# Fitting a nanobody to a phage cold-shock domain

A tryptophan on a β-strand was the most distinctive residue of this site, where it lay among tyrosines, a phenylalanine and several charged side chains. The target was a cold-shock domain (CSD) protein from an uncultured Caudovirales phage, and the binder was a nanobody. All structures and binding effects were computed rather than measured, and they may be mistaken.

Target sequence: MSDLEVYSGEVVWFHVEYGYGFITWQKDGVDQPDMFAHFSDIVLEGFKLLKAGQQVTFSLGTNNEGRPKATDIRIVG

Starting nanobody: QVQLQESGGGLVQPGGSLRLSCAASGSVSSISAMGWYRQPPGKQREWVATINVRGGTQYADSVKGRFAISRDNAKNTVYLQMNDLKPEDTAVYYCNADTRRGESWGQGTQVTVSS

Predicted structure:
Amino acid sequence: MSDLEVYSGEVVWFHVEYGYGFITWQKDGVDQPDMFAHFSDIVLEGFKLLKAGQQVTFSLGTNNEGRPKATDIRIVG
Amino acid sequence: QVQLQESGGGLVQPGGSLRLSCAASGSVSSISAMGWYRQPPGKQREWVATINVRGGTQYADSVKGRFAISRDNAKNTVYLQMNDLKPEDTAVYYCNADTRRGESWGQGTQVTVSS
């Protein structure tokens, strides 16, 4: 993987107990399917959680079954 | 909770088609995405396709152009139209739902593509 492009998005929801959620995002101004986000991909000291409405940046990756997911998720601000 | 019921699996010749169905019941308003995974004999389960609640679709490279995922919101049912089937598509196909209350999985339906 030689392309480390970073995208911006907004958290739709994140379930703290189950540790996952979804991010709405665009690529070149075009709406994309909501991106899956898992707590283990959040770059944050302490509690790894997101909240609806948070602005984030992330890169694209895949889980071990081949499904697209957000990686290196960072809260903006 | 969300419960998922798959149907439509079977035996088909190479080049043939099948349509899988997955009916969701229960707390269906909590569903953010539904999709299909498959587990070929002796191999790890792999992702096939996903359709988001807003209609966006994603596909694994191995099925692009041959499979089409769609959703009937009135019936809370997702379909996987599988065309130009190949022996390597042989697997147990599982329906999956991502919900605000966790993942839900169906029991699986066998698809066998045999020459």
């Amino acid at each position: 993987m030689s392309d480390l492009e970073v995208y911006s998005g907004e958290v739709v929801w994140f379930h703290v107990e189950y540790g996952y959620g979804f991010i709405t995002w665009q690529k070149d101004g075009v709406d994309q399917p909501d991106m899956f986000a898992h707590f283990s991909d959040i770059v944050l000291e302490g509690f790894k959680l997101l909240k609806a409405g948070q602005q984030v940046t992330f890169s694209l990756g895949t889980n071990n079954e081949g499904r697209p997911k957000a990686t290196d998720i960072r809260i903006v601000g | 909770q969300v419960q998922l019921q798959e149907s439509g699996g079977g035996l088909v010749q190479p080049g043939g088609s099948l349509r899988l169905s997955c009916a969701a019941s229960g707390s269906v308003s909590s569903i953010s995405a539904m999709g299909w995974y498959r587990q070929p004999p002796g191999k790890q389960r792999e992702w096939v396709a996903t359709i988001n609640v807003r209609g966006g679709t994603q596909y694994a490279d191995s099925v692009k152009g041959r499979f089409a995922i769609s959703r009937d919101n009135a019936k809370n049912t997702v379909y996987l139209q599988m065309n130009d089937l190949k022996p390597e598509d042989t697997a147990v196909y599982y329906c999956n739902a991502d919900t605000r209350r966790g993942e839900s999985w169906g029991q699986g339906t066998q698809v066998t593509v045999s020459s």

Residues are numbered sequentially along each chain, without an antibody numbering scheme. In the starting model, the nanobody's CDR1 loop met target Trp13 and Phe22, CDR2 met Pro33 and Asp34, and CDR3 ran past His15, Tyr18 and Tyr20. The framework lay against target Glu65 through Pro68. Each variant was made from the best design so far, called the baseline, and compared with it.

## 1. Threonine at 56

The first variant had threonine in place of Gly56, a CDR2 residue that only grazed target Pro33. Frankly, it looked like a step backward in predicted binding, and no reliable pose emerged. Glycine allows backbone angles that other residues resist, and this turn may have needed them.

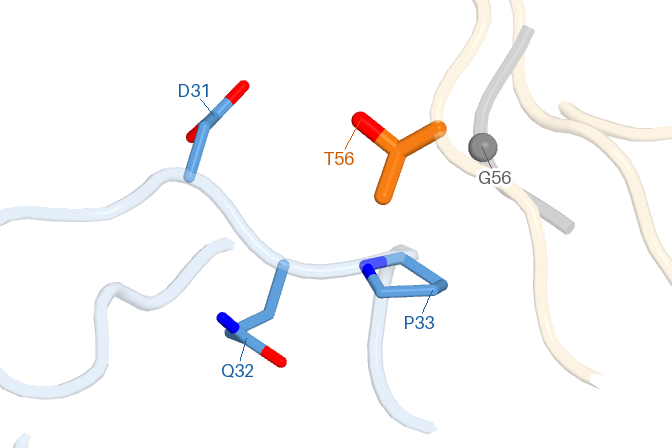
Threonine in place of Gly56 near target Asp31, Gln32 and Pro33, with the old side chain gray, the new one orange and target residues blue. The close-ups each come from a single predicted structure, whose polar contacts are dashed; the discussion ignores those that don't recur across predictions.

## 2. Tyrosine at 50, methionine at 58

CDR2 received tyrosine in place of Thr50, which scarcely reached target Arg67, and methionine in place of Gln58, which rested on Pro33. Modelled binding moved neither up nor down, so the baseline stayed. Tyr50 packed against Arg67 and hydrogen-bonded to it, while Met58 covered Pro33 and Pro68. Binder Ser32 lost its hydrogen bond to target Trp13, perhaps offsetting those gains.

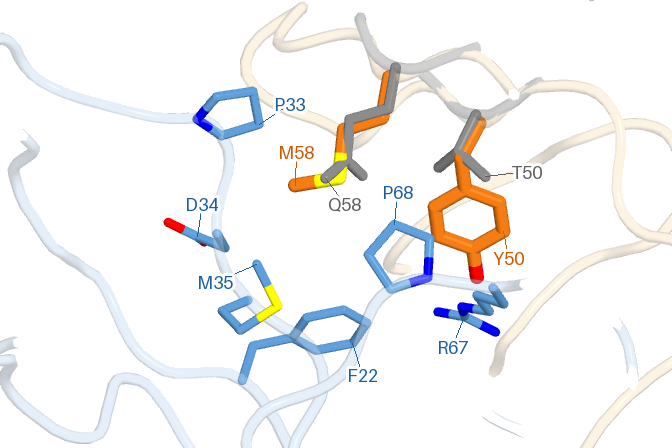
Tyr50 and Met58 with target Phe22, Pro33, Asp34, Met35, Arg67 and Pro68.

## 3. Tyrosine at 52

Tyrosine went in place of CDR2's Asn52, which lay against target Pro33 and hydrogen-bonded to the backbone of Asp34. This variant was predicted to bind better and became the baseline. Tyr52 packed against Phe22, Pro33 and Asp34 and hydrogen-bonded to Arg67, while binder Arg54 gained contact with target Val12. A broad ring with a polar tip probably suited this partly aromatic, partly charged patch.

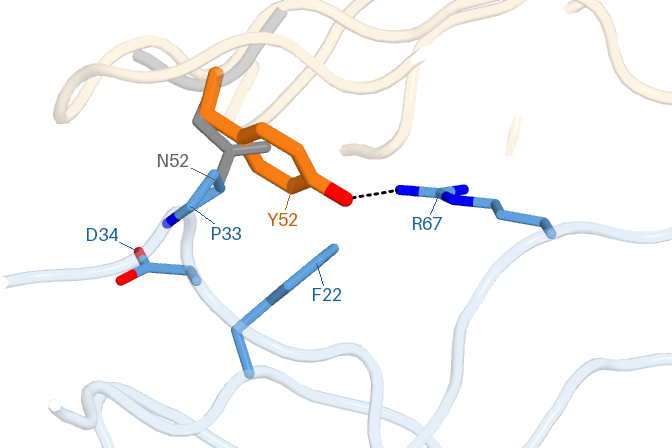
Tyrosine in place of Asn52 among target Phe22, Pro33, Asp34 and Arg67.

## 4. Valine at 56, isoleucine at 57

This variant carried valine in place of Gly56 and isoleucine in place of Thr57, CDR2 residues that only brushed target Pro33. In the prediction it looked like a long step backward, with no dependable pose. Adjacent β-branched side chains may have strained the turn, though their effects could not be separated.

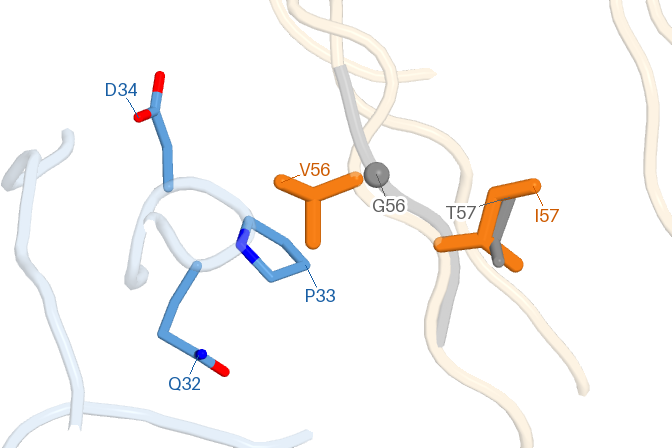
Val56 and Ile57, laid onto the earlier pose, near target Gln32, Pro33 and Asp34.

## 5. Glycine at 32

In CDR1, glycine went in place of Ser32, which sat against target Trp13. Computed binding moved downward. Gly32 hardly reached the tryptophan, suggesting that even serine's small side chain had supplied useful contact.

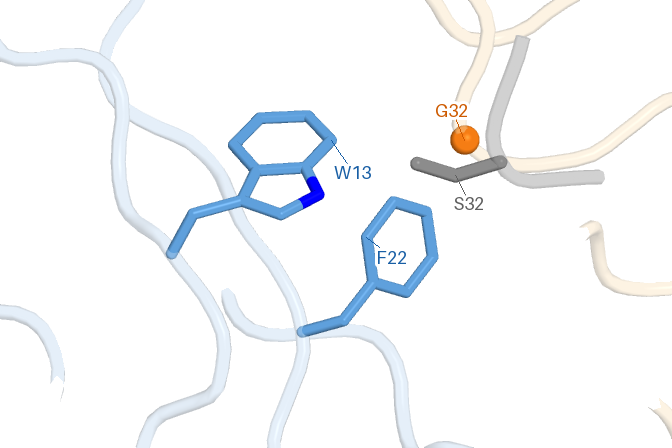
Glycine in place of Ser32 beside target Trp13 and Phe22.

## 6. Isoleucine at 32, serine at 101

Isoleucine in place of Ser32, the neighbor of target Trp13, came with serine in place of CDR3's Arg101, whose backbone hydrogen-bonded to target Tyr18. Next to the baseline, the variant was expected to bind far worse. It found no convincing pose. Isoleucine may have crowded the tryptophan, but neither change was tested alone.

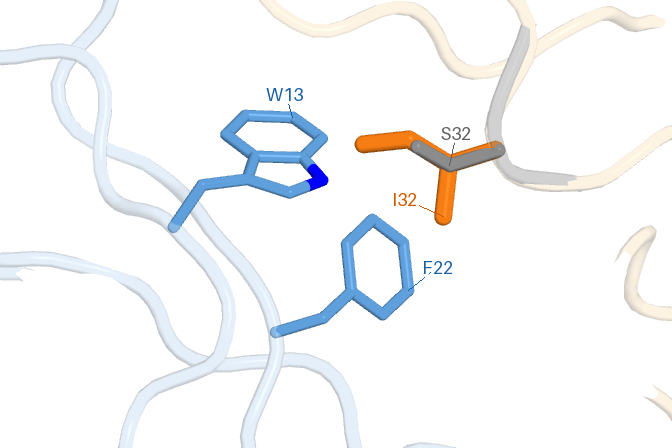
Isoleucine in place of Ser32, laid onto the earlier pose, beside target Trp13 and Phe22.

## 7. Phenylalanine at 55, aspartate at 96

Phenylalanine went in place of Gly55 in CDR2, and aspartate in place of Asn96 in CDR3. The old residues had only skimmed target Pro33 and Arg67, respectively. The pair looked like a severe predicted setback, and the pose was uncertain. Such marginal contacts did not explain the loss; the loops' own shapes may have suffered.

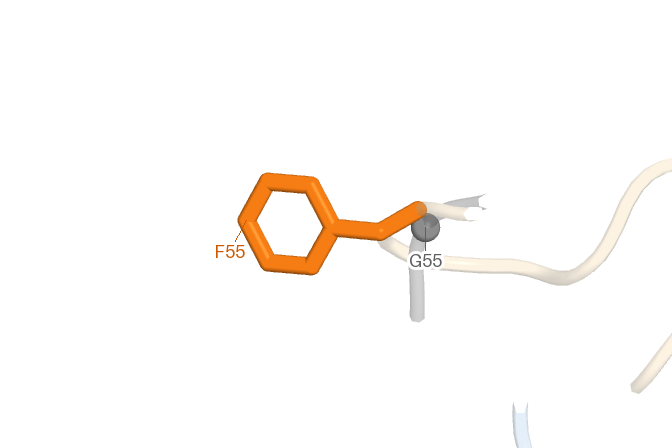
Phenylalanine in place of Gly55, laid onto the earlier pose, with no target residue close enough to draw.

## 8. Glutamine at 103

Glutamine went in place of Glu103, a CDR3 residue with little contact to target Tyr20. Modelled binding moved upward, and the change entered the baseline. Gln103 packed against Tyr20. A neutral amide sheds water more easily than a carboxylate, which probably helped it settle on the ring.

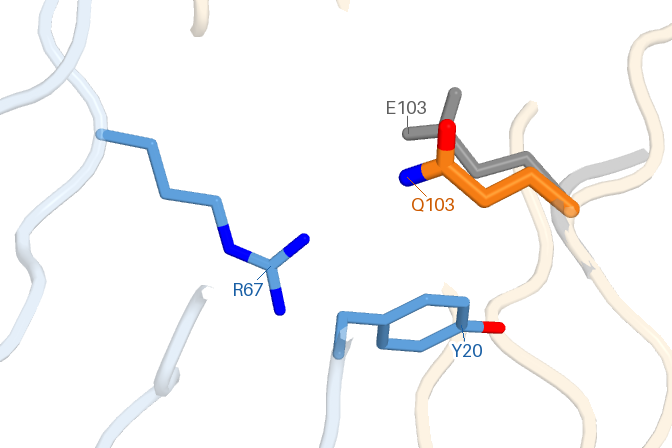
Glutamine in place of Glu103 near target Tyr20 and Arg67.

## 9. Aspartate at 50, phenylalanine at 56

CDR2 took aspartate in place of Thr50 and phenylalanine in place of Gly56, which had lightly touched target Arg67 and Pro33, respectively. The variant was predicted to bind much worse than the baseline. Asp50 formed a salt bridge with Arg67, and Phe56 lay across target Asp31, Gln32 and Pro33. Binder Arg54 paired with Asp31 but left Val12, and binder Ser32 stopped packing against Trp13. Burying a charge or losing the glycine may have cost more than the new contacts returned.

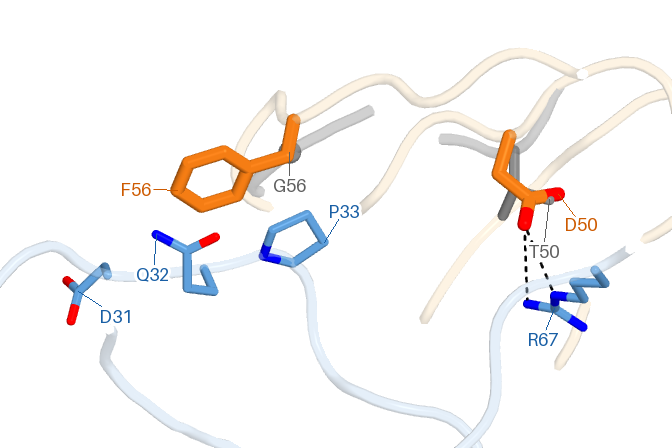
Asp50 and Phe56 with target Asp31, Gln32, Pro33 and Arg67.

## 10. Alanine at 57, glycine at 101

Alanine went in place of CDR2's Thr57, at the fringe of target Pro33, and glycine in place of CDR3's Arg101, which now only grazed His15 and Tyr18. The prediction looked like an improvement, and both changes were carried forward. Ala57 remained peripheral, whereas the backbone of Gly101 hydrogen-bonded to Tyr18. Glycine may have eased CDR3 into position, though the credit belonged to the pair.

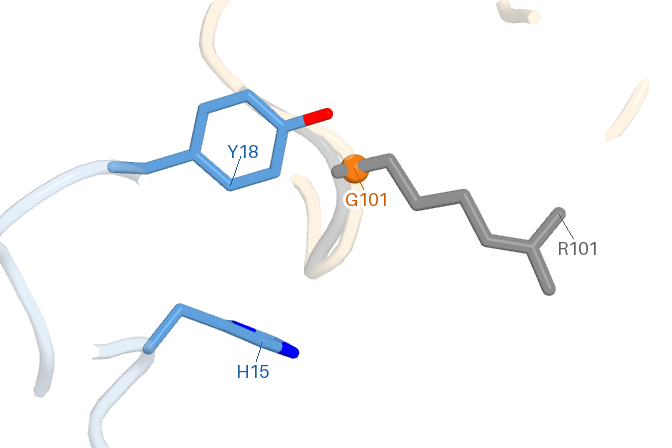
Glycine in place of Arg101 near target His15 and Tyr18.

## 11. Proline at 32

Proline went in place of Ser32, which in this baseline hydrogen-bonded to target Trp13 and packed against it and Phe22. Computed binding moved downward. Pro32 kept only the packing on Trp13, and binder Arg54 traded packing on target Val12 for Asp34. Proline's lack of a hydroxyl or backbone NH probably mattered.

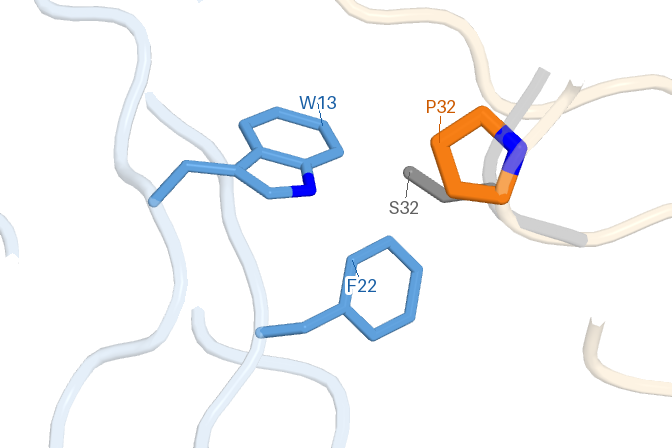
Proline in place of Ser32 beside target Trp13 and Phe22.

## 12. Arginine at 102

In CDR3, arginine went in place of Gly102, whose backbone hydrogen-bonded to target Tyr20. Against the baseline, the variant was expected to bind far worse. The pose shifted, Arg102 held no lasting contact, and binder Ser32 left target Trp13 and Phe22. New contacts, including binder Tyr52 on target Tyr20, did not compensate. The original fit probably had no room for a long side chain here.

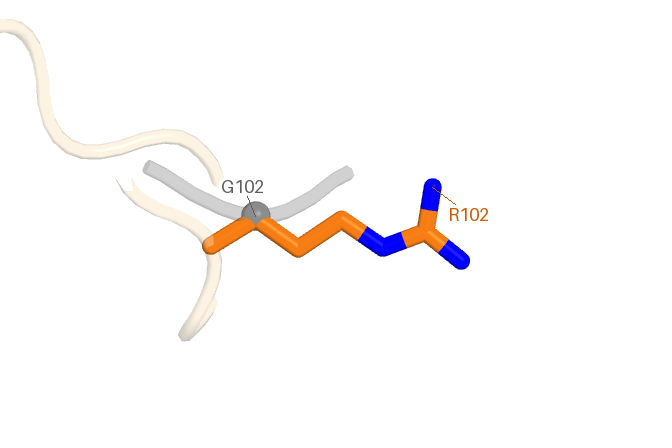
Arginine in place of Gly102, with the old binder laid onto the new pose and no target residue close enough to draw.

## 13. Tyrosine at 100

Tyrosine went in place of CDR3's Arg100, which lay on target Trp13 and hydrogen-bonded through its backbone to His15. This looked like a large step backward in the model. The nanobody shifted, Tyr100 found no stable partner, and binder Ser32 lost Trp13 and Phe22. Arginine's flexible chain and positive charge may have suited the tryptophan's face as a stiff ring could not.

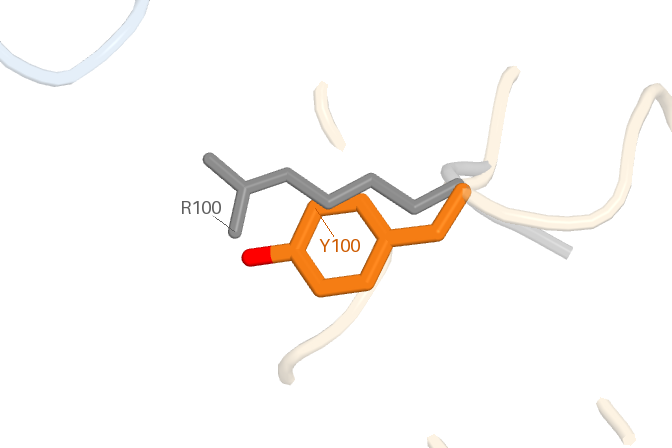
Tyrosine in place of Arg100, with the old binder laid onto the new pose and no target residue close enough to draw.

## 14. Aspartate at 32

Aspartate went in place of Ser32, the CDR1 contact for target Trp13 and Phe22. Predicted binding moved downward. Asp32 preserved the hydrogen bond and the packing, but its negative charge sat near target Asp34, making repulsion the likely cost.

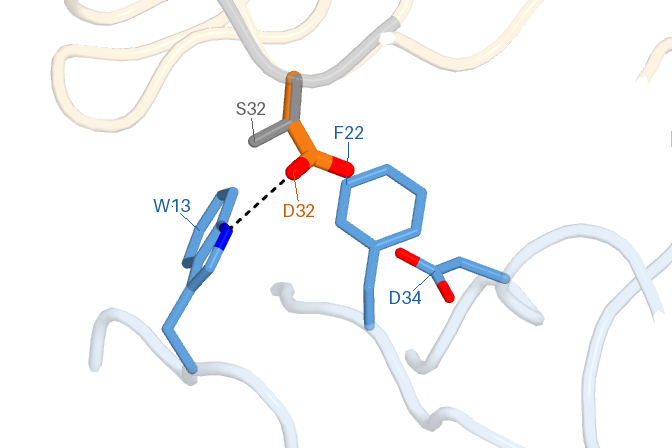
Aspartate in place of Ser32 with target Trp13, Phe22 and Asp34.

## 15. Lysine at 102

Lysine went in place of Gly102, a CDR3 backbone link to target Tyr20. Compared with the baseline, this variant was modelled to bind much worse. As with arginine, the pose shifted, the new residue made no persistent contact, and binder Ser32 left the aromatic patch. Both replacements were long and positive, so size or charge could have been responsible.

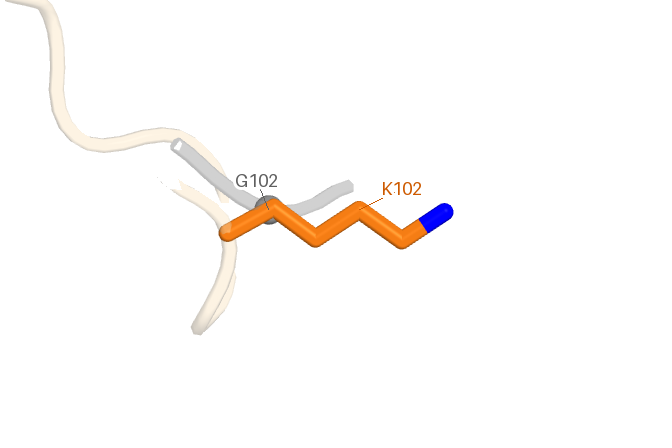
Lysine in place of Gly102, with the old binder laid onto the new pose and no target residue close enough to draw.

## 16. Glutamate at 33

In CDR1, glutamate went in place of Ala33, which made only faint contact with target Phe22 and Arg67. The prediction looked like a major setback. Glu33 formed a salt bridge with Arg67, but in a different pose. The original arrangement probably could not house the larger, charged group.

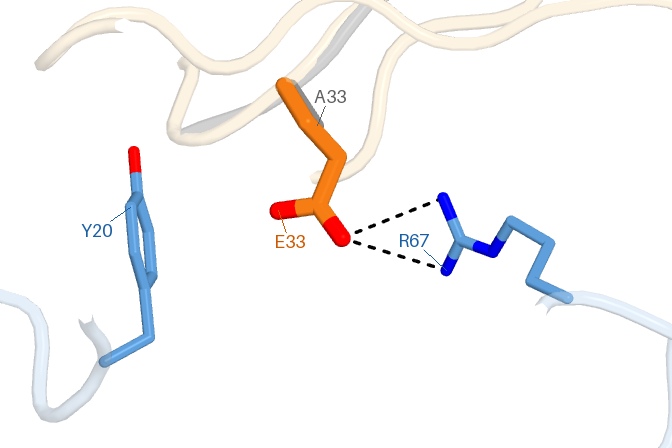
Glutamate in place of Ala33 near target Tyr20 and Arg67, with the old binder laid onto the new pose.

## 17. Serine at 99

Serine went in place of CDR3's Thr99, whose backbone hydrogen-bonded to target Tyr20. Computed binding stayed about level, and the baseline kept threonine. Ser99 made the same bond, suggesting that threonine's methyl group added little.

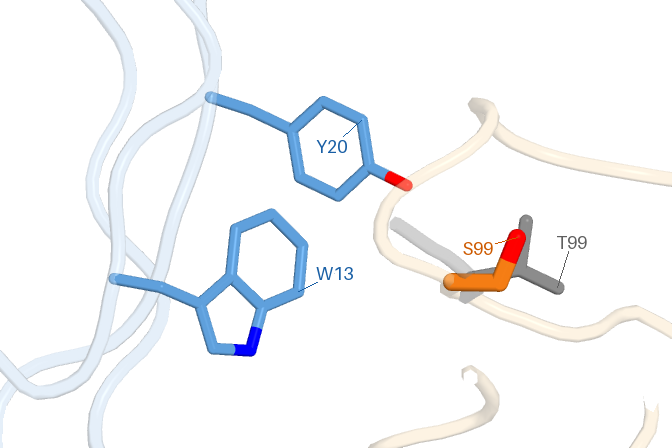
Serine in place of Thr99 near target Trp13 and Tyr20.

## 18. Isoleucine at 99

Isoleucine went in place of the same Thr99, with its backbone bond to target Tyr20. Next to the baseline, it was predicted to bind far worse. The pose shifted, Ile99 kept no consistent contact, and binder Ser32 lost target Trp13 and Phe22. Since serine had been tolerated, the position probably needed small size, a hydroxyl, or both.

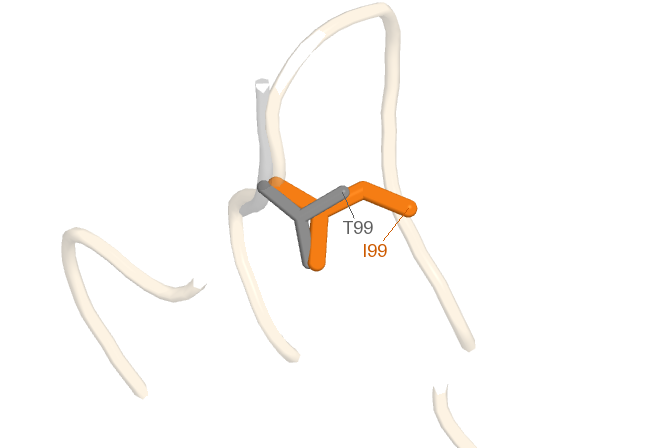
Isoleucine in place of Thr99, with the old binder laid onto the new pose and no target residue close enough to draw.

## What the target wanted

The best design was variant 10, which carried Tyr52, Ala57, Gly101 and Gln103. It was predicted to bind far better than the starting nanobody, with moderate confidence in its interface.

Final nanobody: QVQLQESGGGLVQPGGSLRLSCAASGSVSSISAMGWYRQPPGKQREWVATIYVRGGAQYADSVKGRFAISRDNAKNTVYLQMNDLKPEDTAVYYCNADTRGGQSWGQGTQVTVSS

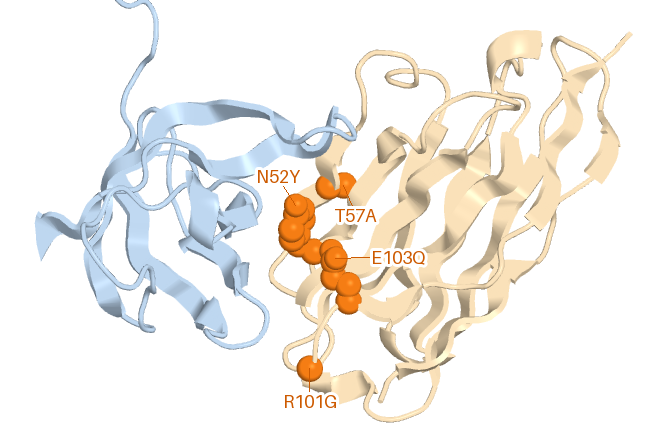
The final complex, with the target pale blue, the binder pale orange and side chains that differ from the start as orange spheres.

At target Trp13, the predictions favored a small, neutral hydrogen-bonding residue at binder position 32 and arginine at 100. Along target His15, Tyr18 and Tyr20, they favored backbone hydrogen bonds from CDR3, with threonine or serine at 99 and glycines at 101 and 102, followed by neutral glutamine at 103. Binder Tyr52 usefully spanned target Phe22, Pro33, Asp34 and Arg67.

Untested residues completed the modelled interface. Binder Arg54, Asp98 and Arg45 formed salt bridges with target Asp34, Arg67 and Glu65, respectively, and framework Trp47 lay along target Glu65 through Pro68.

The predictions argued against replacing binder Gly56, putting bulky residues at 99 or 102, or bringing a negative charge near target Asp34. Variants with extra salt bridges to Arg67 also fared badly. Added contacts were favored only when the existing fit against the aromatic patch survived.